Student: Which surface of the target, a DUF4468 domain-containing protein from Flavobacterium, does this minibinder cover?

Target: MQKVFSLLCFFIIFTGHAQAPVLELTPKGFDAVEGTIPTTANEKLIELSKMWAAETNLRIKGYDASNVTSNSMVISAFKKNAFFLRNKGETFNYNIAYSMKLSFHGNYYSLHFVVNDIYTANDVIVKYKLPDYFDNDGDLKDGYDTLKPSLERSVNEIVRSYHNFLVNYR

Starting binder: NSEEFSEEEEEEEEEQQQQRQQIQQMIQIVKMMLEMLEEMFEQAQENGNEEAEDMIMKMMMMLEAMLLRLQRQLAQ

A model of the two together, with the target as the first chain:
Amino acid sequence: MQKVFSLLCFFIIFTGHAQAPVLELTPKGFDAVEGTIPTTANEKLIELSKMWAAETNLRIKGYDASNVTSNSMVISAFKKNAFFLRNKGETFNYNIAYSMKLSFHGNYYSLHFVVNDIYTANDVIVKYKLPDYFDNDGDLKDGYDTLKPSLERSVNEIVRSYHNFLVNYR
Amino acid sequence: NSEEFSEEEEEEEEEQQQQRQQIQQMIQIVKMMLEMLEEMFEQAQENGNEEAEDMIMKMMMMLEAMLLRLQRQLAQ
């Protein structure tokens, strides 16, 4: 009995490896998350993060790597079709400008995903911000039901791609 | 008949030019309306008028959709 439980826990621990963190949208945006990675020097993590940003944005001109320190950096980029809304049966896609604020700790990183600007499908900036889609109770206002699941999908795809790049690079 | 072709091509170009100018004028009007709604949106937020905020935001989204359609027409 006890040996069976120990083997089961060992298999769970041994098969449990670094999974990408999952981000959830709140009225104030996304909270910072941590991703567990194989122990890697911070200088190497900065290099890998720049490589990922460059490879990820080959087809979309423009990313920026800024505020680089010995253990932190910011990647700013653009995501087409980041979320959609429906109005009277018609789908309207939106693009975002975002930043990934990263800090590195050897065996994990902290990531704060920030949506800086929202654009229409034809890249016209909109004046309303993410909090404006939510009411005072923190619920999505009427007509915006697709915002949270679609934006979360896009953001988690980006973060998963980043995480997997750090974990699988060799 | 080269003279006949030349006149037909000139008429088509002139009509397309007028249509593009009309679309561009409509785009400018929609942009002006959006600017006005954006100011009203900010005022509604400052006043805590949630009902006005929601109505104005929906109106801005309608105009943004119209702007998208007009810009696609101009690109054709």

Tutor: Its second helix, helped by the first, covers strands, loops and a short helix bearing the target's Phe92, Tyr128, Tyr133 and Tyr144. All structures and outcomes here are computed, not measured.

Student: The binder's Met61 touches the target's Tyr128 and Tyr144, and its Ala65 touches Phe92. Are Met61 to Val and Ala65 to Gln tolerated?

Tutor: Yes, and predicted affinity even improves, so this candidate becomes the template, our running best. Val61 keeps Tyr128, while Gln65 keeps Phe92 and hydrogen-bonds to the target's Asn87. That bond may help, though the swaps come together.

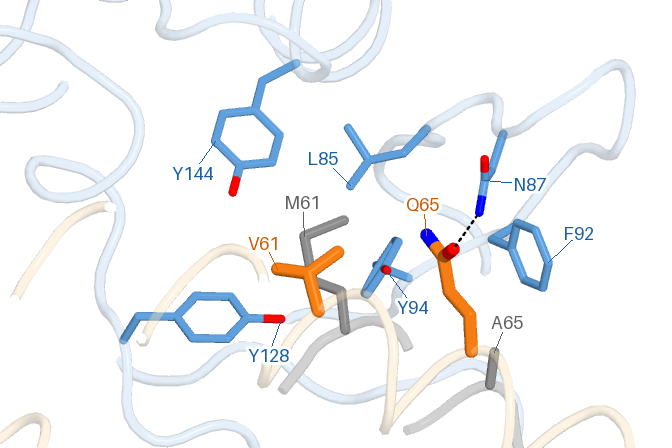
Met61 to Val and Ala65 to Gln near Asn87, Phe92 and Tyr128, with old side chains gray, new ones orange and target residues blue. Dashes in these pictures mark polar contacts in a single prediction; only those that persist from model to model count as bonds in the text.

Student: Glu64 meets the target's Thr120 and Val126 and hydrogen-bonds to Tyr128; Leu68 meets Phe92, Ala121 and Asn122. What follows from Glu64 to Arg with Leu68 to Asp?

Tutor: Probably much weaker engagement, with no reliable placement of the binder. Burying aspartate beside Phe92 could be costly, as could fitting in the long arginine.

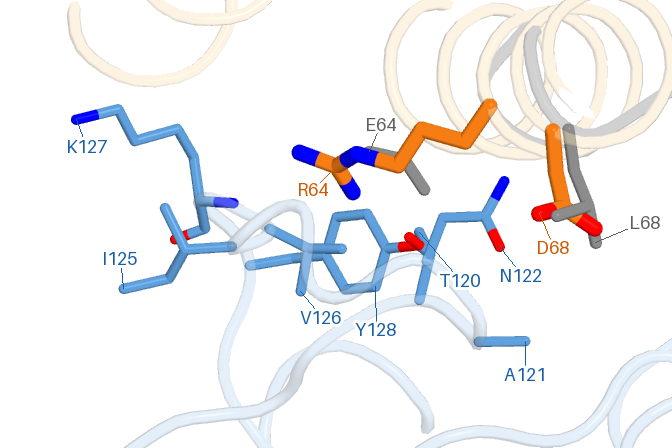
Glu64 to Arg and Leu68 to Asp, overlaid on the earlier pose, near Thr120, Asn122 and Tyr128.

Student: From those same contacts, how's binding affected by Glu64 to His with Leu68 to Val?

Tutor: Positively, in the prediction, making this the template. His64 lies against Thr120, Val126 and Tyr128 without the hydrogen bond, and Val68 keeps Phe92. Compact, uncharged side chains may suit this patch.

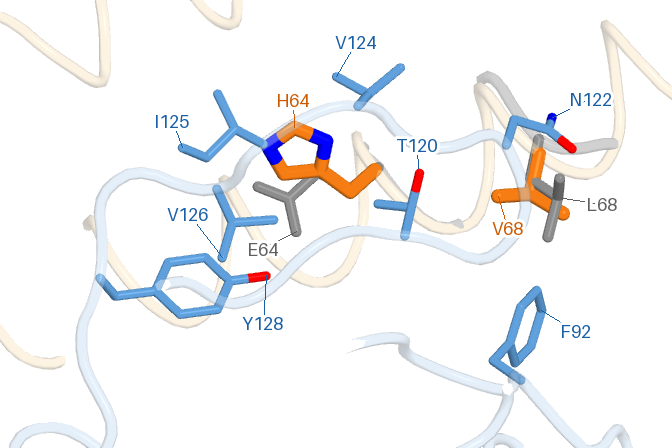
Glu64 to His and Leu68 to Val near Phe92, Thr120, Val126 and Tyr128.

Student: Lys58 grazes the target's Asp142 and Tyr144. Gln65, against Phe92, now hydrogen-bonds to both Asn87 and Tyr94. Do Lys58 to Asp and Gln65 to Ile improve or worsen binding?

Tutor: They worsen predicted binding. Asp58 hydrogen-bonds to Tyr144, and Ile65 touches Asn87 and Phe92, but glutamine's hydrogen bonds are gone, a plausible cost.

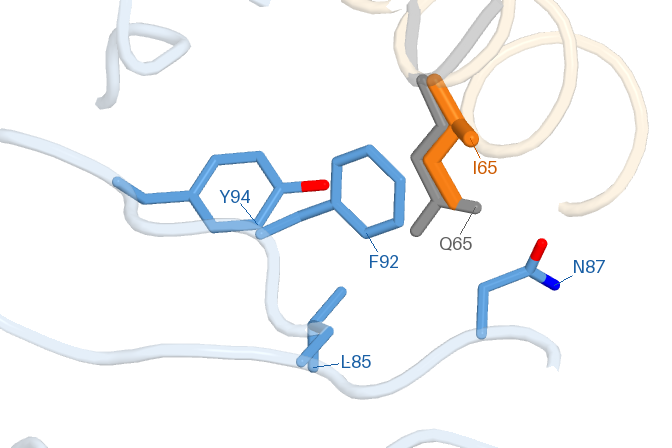
Gln65 to Ile near Asn87, Phe92 and Tyr94.

Student: The binder's Phe41 rests against Tyr128. Does Phe41 to Val, with Gln65 to Leu at that hydrogen-bonding position, loosen the hold?

Tutor: Yes, the modelled hold drops sharply. Val41 makes no lasting contact, and Leu65 touches Asn87 and Phe92 without hydrogen bonding. Either loss could matter.

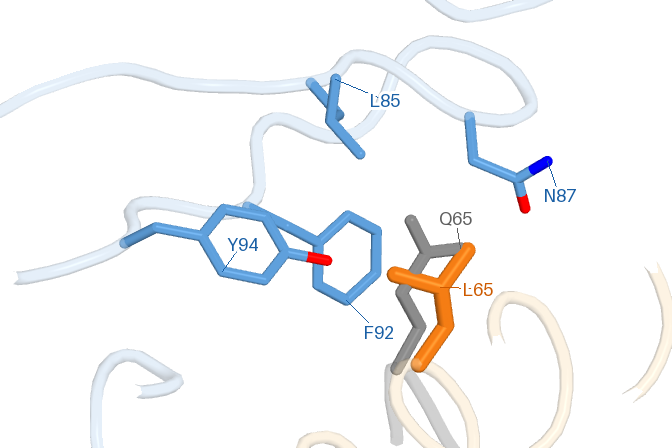
Gln65 to Leu near Asn87, Phe92 and Tyr94.

Student: Met57 nestles among the target's Tyr128, Asp132, Tyr133 and Tyr144; Arg69 touches Phe92 and forms a salt bridge with Glu90. Are Met57 to Arg and Arg69 to Gln tolerated?

Tutor: No, much predicted affinity is lost, and the binder shifts. Gln69 hydrogen-bonds to Glu90. Arg57 hydrogen-bonds to Tyr144 and Asp132's backbone, but leaves Tyr133 and nears the target's positive Lys141. Charge probably suits this aromatic pocket poorly.

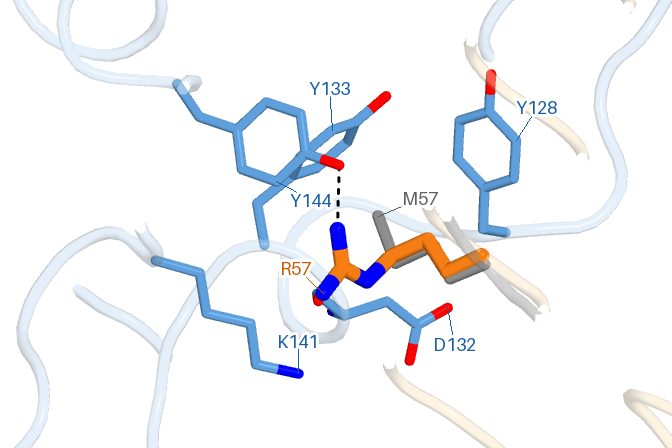
Met57 to Arg near Tyr128, Asp132, Tyr133, Lys141 and Tyr144.

Student: What does Arg69 to Glu alone do, given arginine's contacts with Glu90 and Phe92?

Tutor: Probably little to engagement, so the template stays. Glu69 leaves Phe92 and sits near the like-charged Glu90, suggesting the salt bridge contributes little.

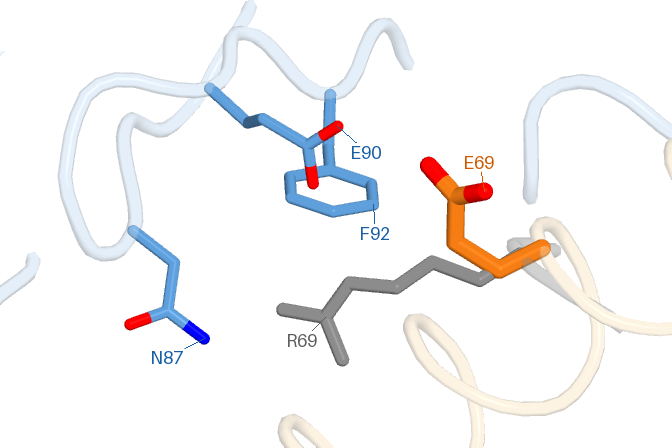
Arg69 to Glu near Asn87, Glu90 and Phe92.

Student: Phe41 leans on Tyr128, and Leu67 skims the target's Asn122 and Val124. How's binding affected by Phe41 to Asp with Leu67 to Ala?

Tutor: Negatively, by prediction. Asp41 trades Tyr128 for a salt bridge with the target's Lys127, and Ala67 only brushes Asn122. The bridge may not repay the lost ring and the polar contacts that vanish elsewhere.

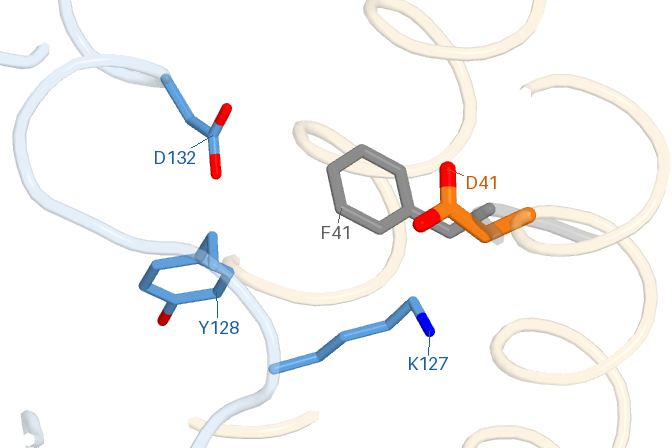
Phe41 to Asp near Lys127, Tyr128 and Asp132.

Student: Met57 occupies the tyrosine pocket, and His64 meets Thr120, Val126 and Tyr128. Do Met57 to Asn and His64 to Gln help or hurt?

Tutor: They hurt predicted binding badly, leaving no dependable pose. Short, polar asparagine likely fills the pocket poorly, though losing histidine's ring may contribute.

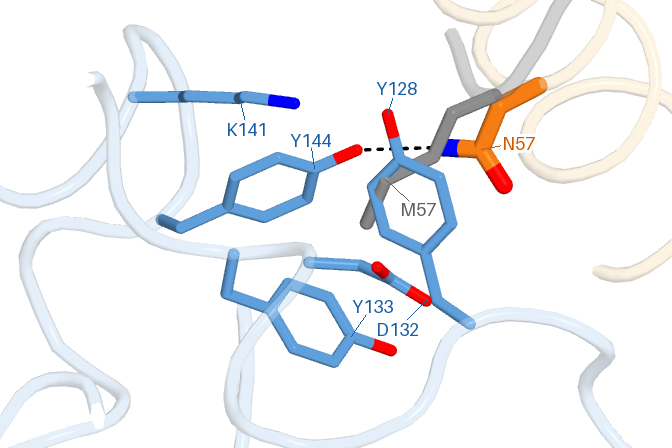
Met57 to Asn near Tyr128, Tyr133 and Tyr144.

Student: The binder's Asn1 and Met55 have no lasting target contact. Do Asn1 to Gly and Met55 to Asp reduce the hold?

Tutor: No, the computed hold is about the same, presumably because neither replacement engages the target. The template stays.

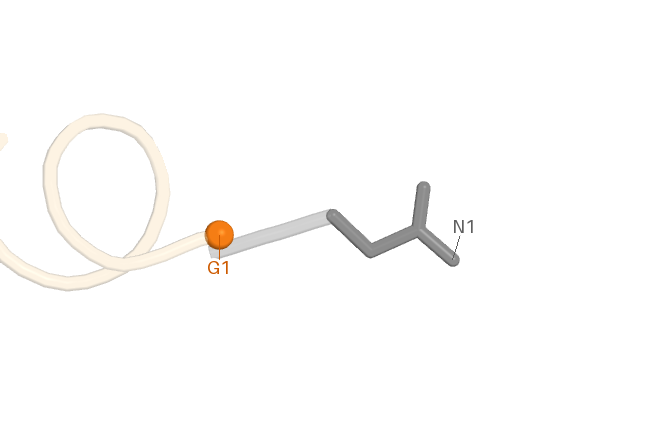
Asn1 to Gly, with no target residue close enough to draw.

Student: Is Met57 to Phe tolerated, among Tyr128, Asp132, Tyr133 and Tyr144?

Tutor: Yes, and predicted affinity rises, giving a new template. Phe57 keeps those neighbors and adds Lys141. Its ring probably fills the aromatic pocket better, outweighing lost hydrogen bonds from the binder's Gln45 to Asp132 and Glu50 to Asn136.

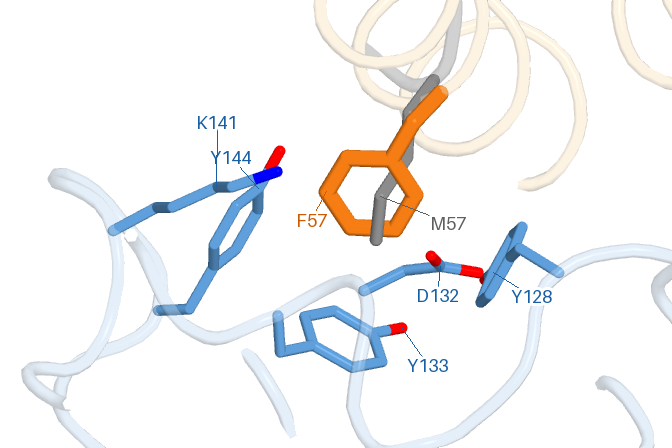
Met57 to Phe near Tyr128, Tyr133, Lys141 and Tyr144.

Student: Val61 touches Tyr128 and Tyr144. What should I expect from Val61 to Phe?

Tutor: Probably far weaker engagement. Phe61 also reaches the target's Leu85 and Tyr133, but Phe57 loses Lys141, and Gln65 loses its bond to Tyr94. The extra bulk seems to disturb its neighbors.

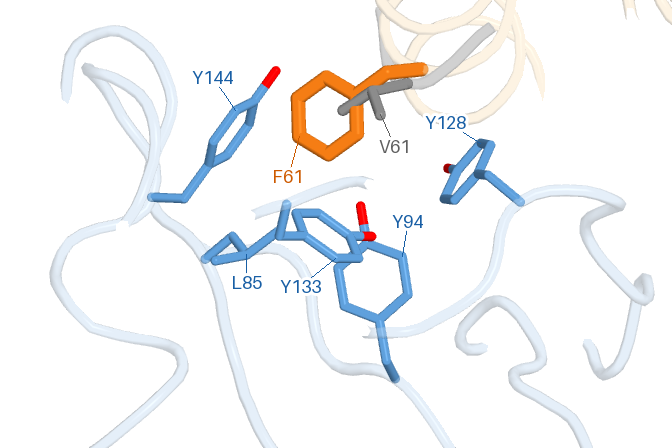
Val61 to Phe near Leu85, Tyr94, Tyr128, Tyr133 and Tyr144.

Student: Lys58 now grazes Lys141 and Tyr144, while Arg69 pairs with Glu90. How's binding affected by Lys58 to Arg with Arg69 to Met?

Tutor: Hardly at all, in the prediction, so neither is kept. Arg58 rests against Lys141, and Met69 against Glu90 and Phe92. Again the salt bridge looks dispensable.

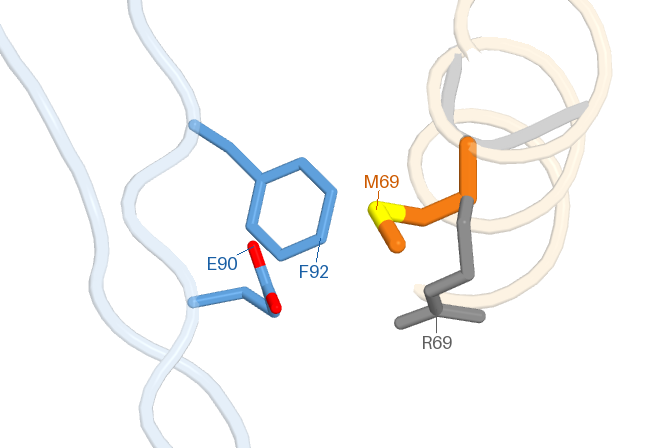
Arg69 to Met near Glu90 and Phe92.

Student: The binder's Glu53 has no stable contact. Does Glu53 to Ala, with Lys58 to Arg beside Lys141 and Tyr144, improve or worsen binding?

Tutor: Neither; the prediction looks neutral, and the template stands. Ala53 stays clear and Arg58 again meets Lys141, apparently too peripheral to matter.

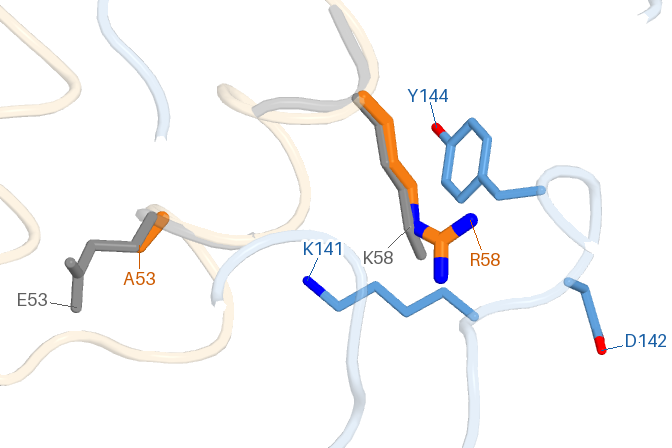
Lys58 to Arg and Glu53 to Ala near Lys141, Asp142 and Tyr144.

Student: The binder's Gln45 and Glu46 have no persistent contacts in this template. Do Gln45 to Lys and Glu46 to Ala weaken the hold?

Tutor: No, the expected hold is essentially unchanged, likely because neither new side chain settles against the target. Neither is kept.

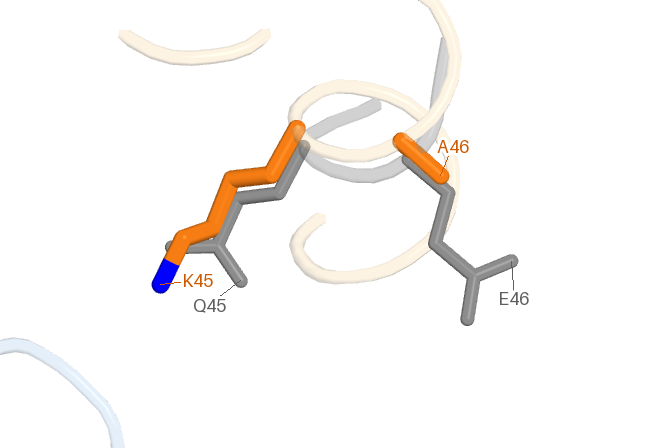
Gln45 to Lys and Glu46 to Ala, with no target residue near enough to show.

Student: Val61 meets Tyr128 and Tyr144; Gln65 meets Phe92 and bonds to Asn87 and Tyr94. Are Val61 to Lys and Gln65 to Phe tolerated?

Tutor: No, predicted affinity falls steeply. Lys61 leaves Tyr128 and lies against Leu85 and Tyr144, while Phe65 touches Asn87 and Phe92 without hydrogen bonds. A charge in nonpolar surroundings and the lost bonds could both cost.

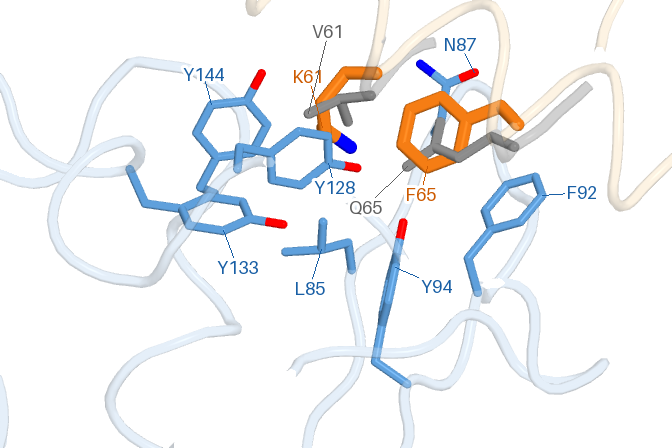
Gln65 to Phe and Val61 to Lys near Leu85, Asn87, Phe92, Tyr128 and Tyr144.

Student: Which candidate is best overall?

Tutor: The Met57 to Phe template, which also carries Val61, His64, Gln65 and Val68. It is predicted to bind far better than the start, with a confidently modelled interface.

Final binder: NSEEFSEEEEEEEEEQQQQRQQIQQMIQIVKMMLEMLEEMFEQAQENGNEEAEDMIFKMMVMLHQMLVRLQRQLAQ

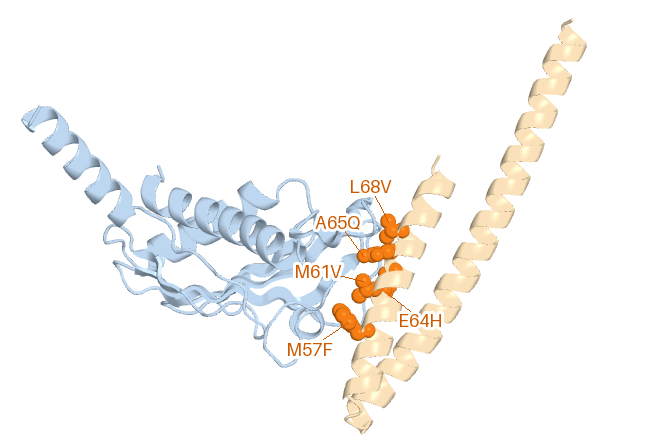
The final complex, target pale blue and binder pale orange, with side chains that differ from the start as orange spheres.

Student: So what does this target want from a binder?

Tutor: The predictions favor an aromatic ring at binder position 57, among the target's Tyr128, Tyr133 and Tyr144, with a small nonpolar residue beside it at 61. Candidates changed together also suggest keeping Phe41 against Tyr128, histidine at 64 against Thr120 and Val126, glutamine at 65 bonding to Asn87 and Tyr94, and valine at 68 against Phe92.

They disfavor bulk at 61 and, on evidence from paired swaps, charged or polar residues at 57, lysine at 61, large nonpolar residues at 65, and Arg64 with Asp68. Position 69 and those off the interface look forgiving.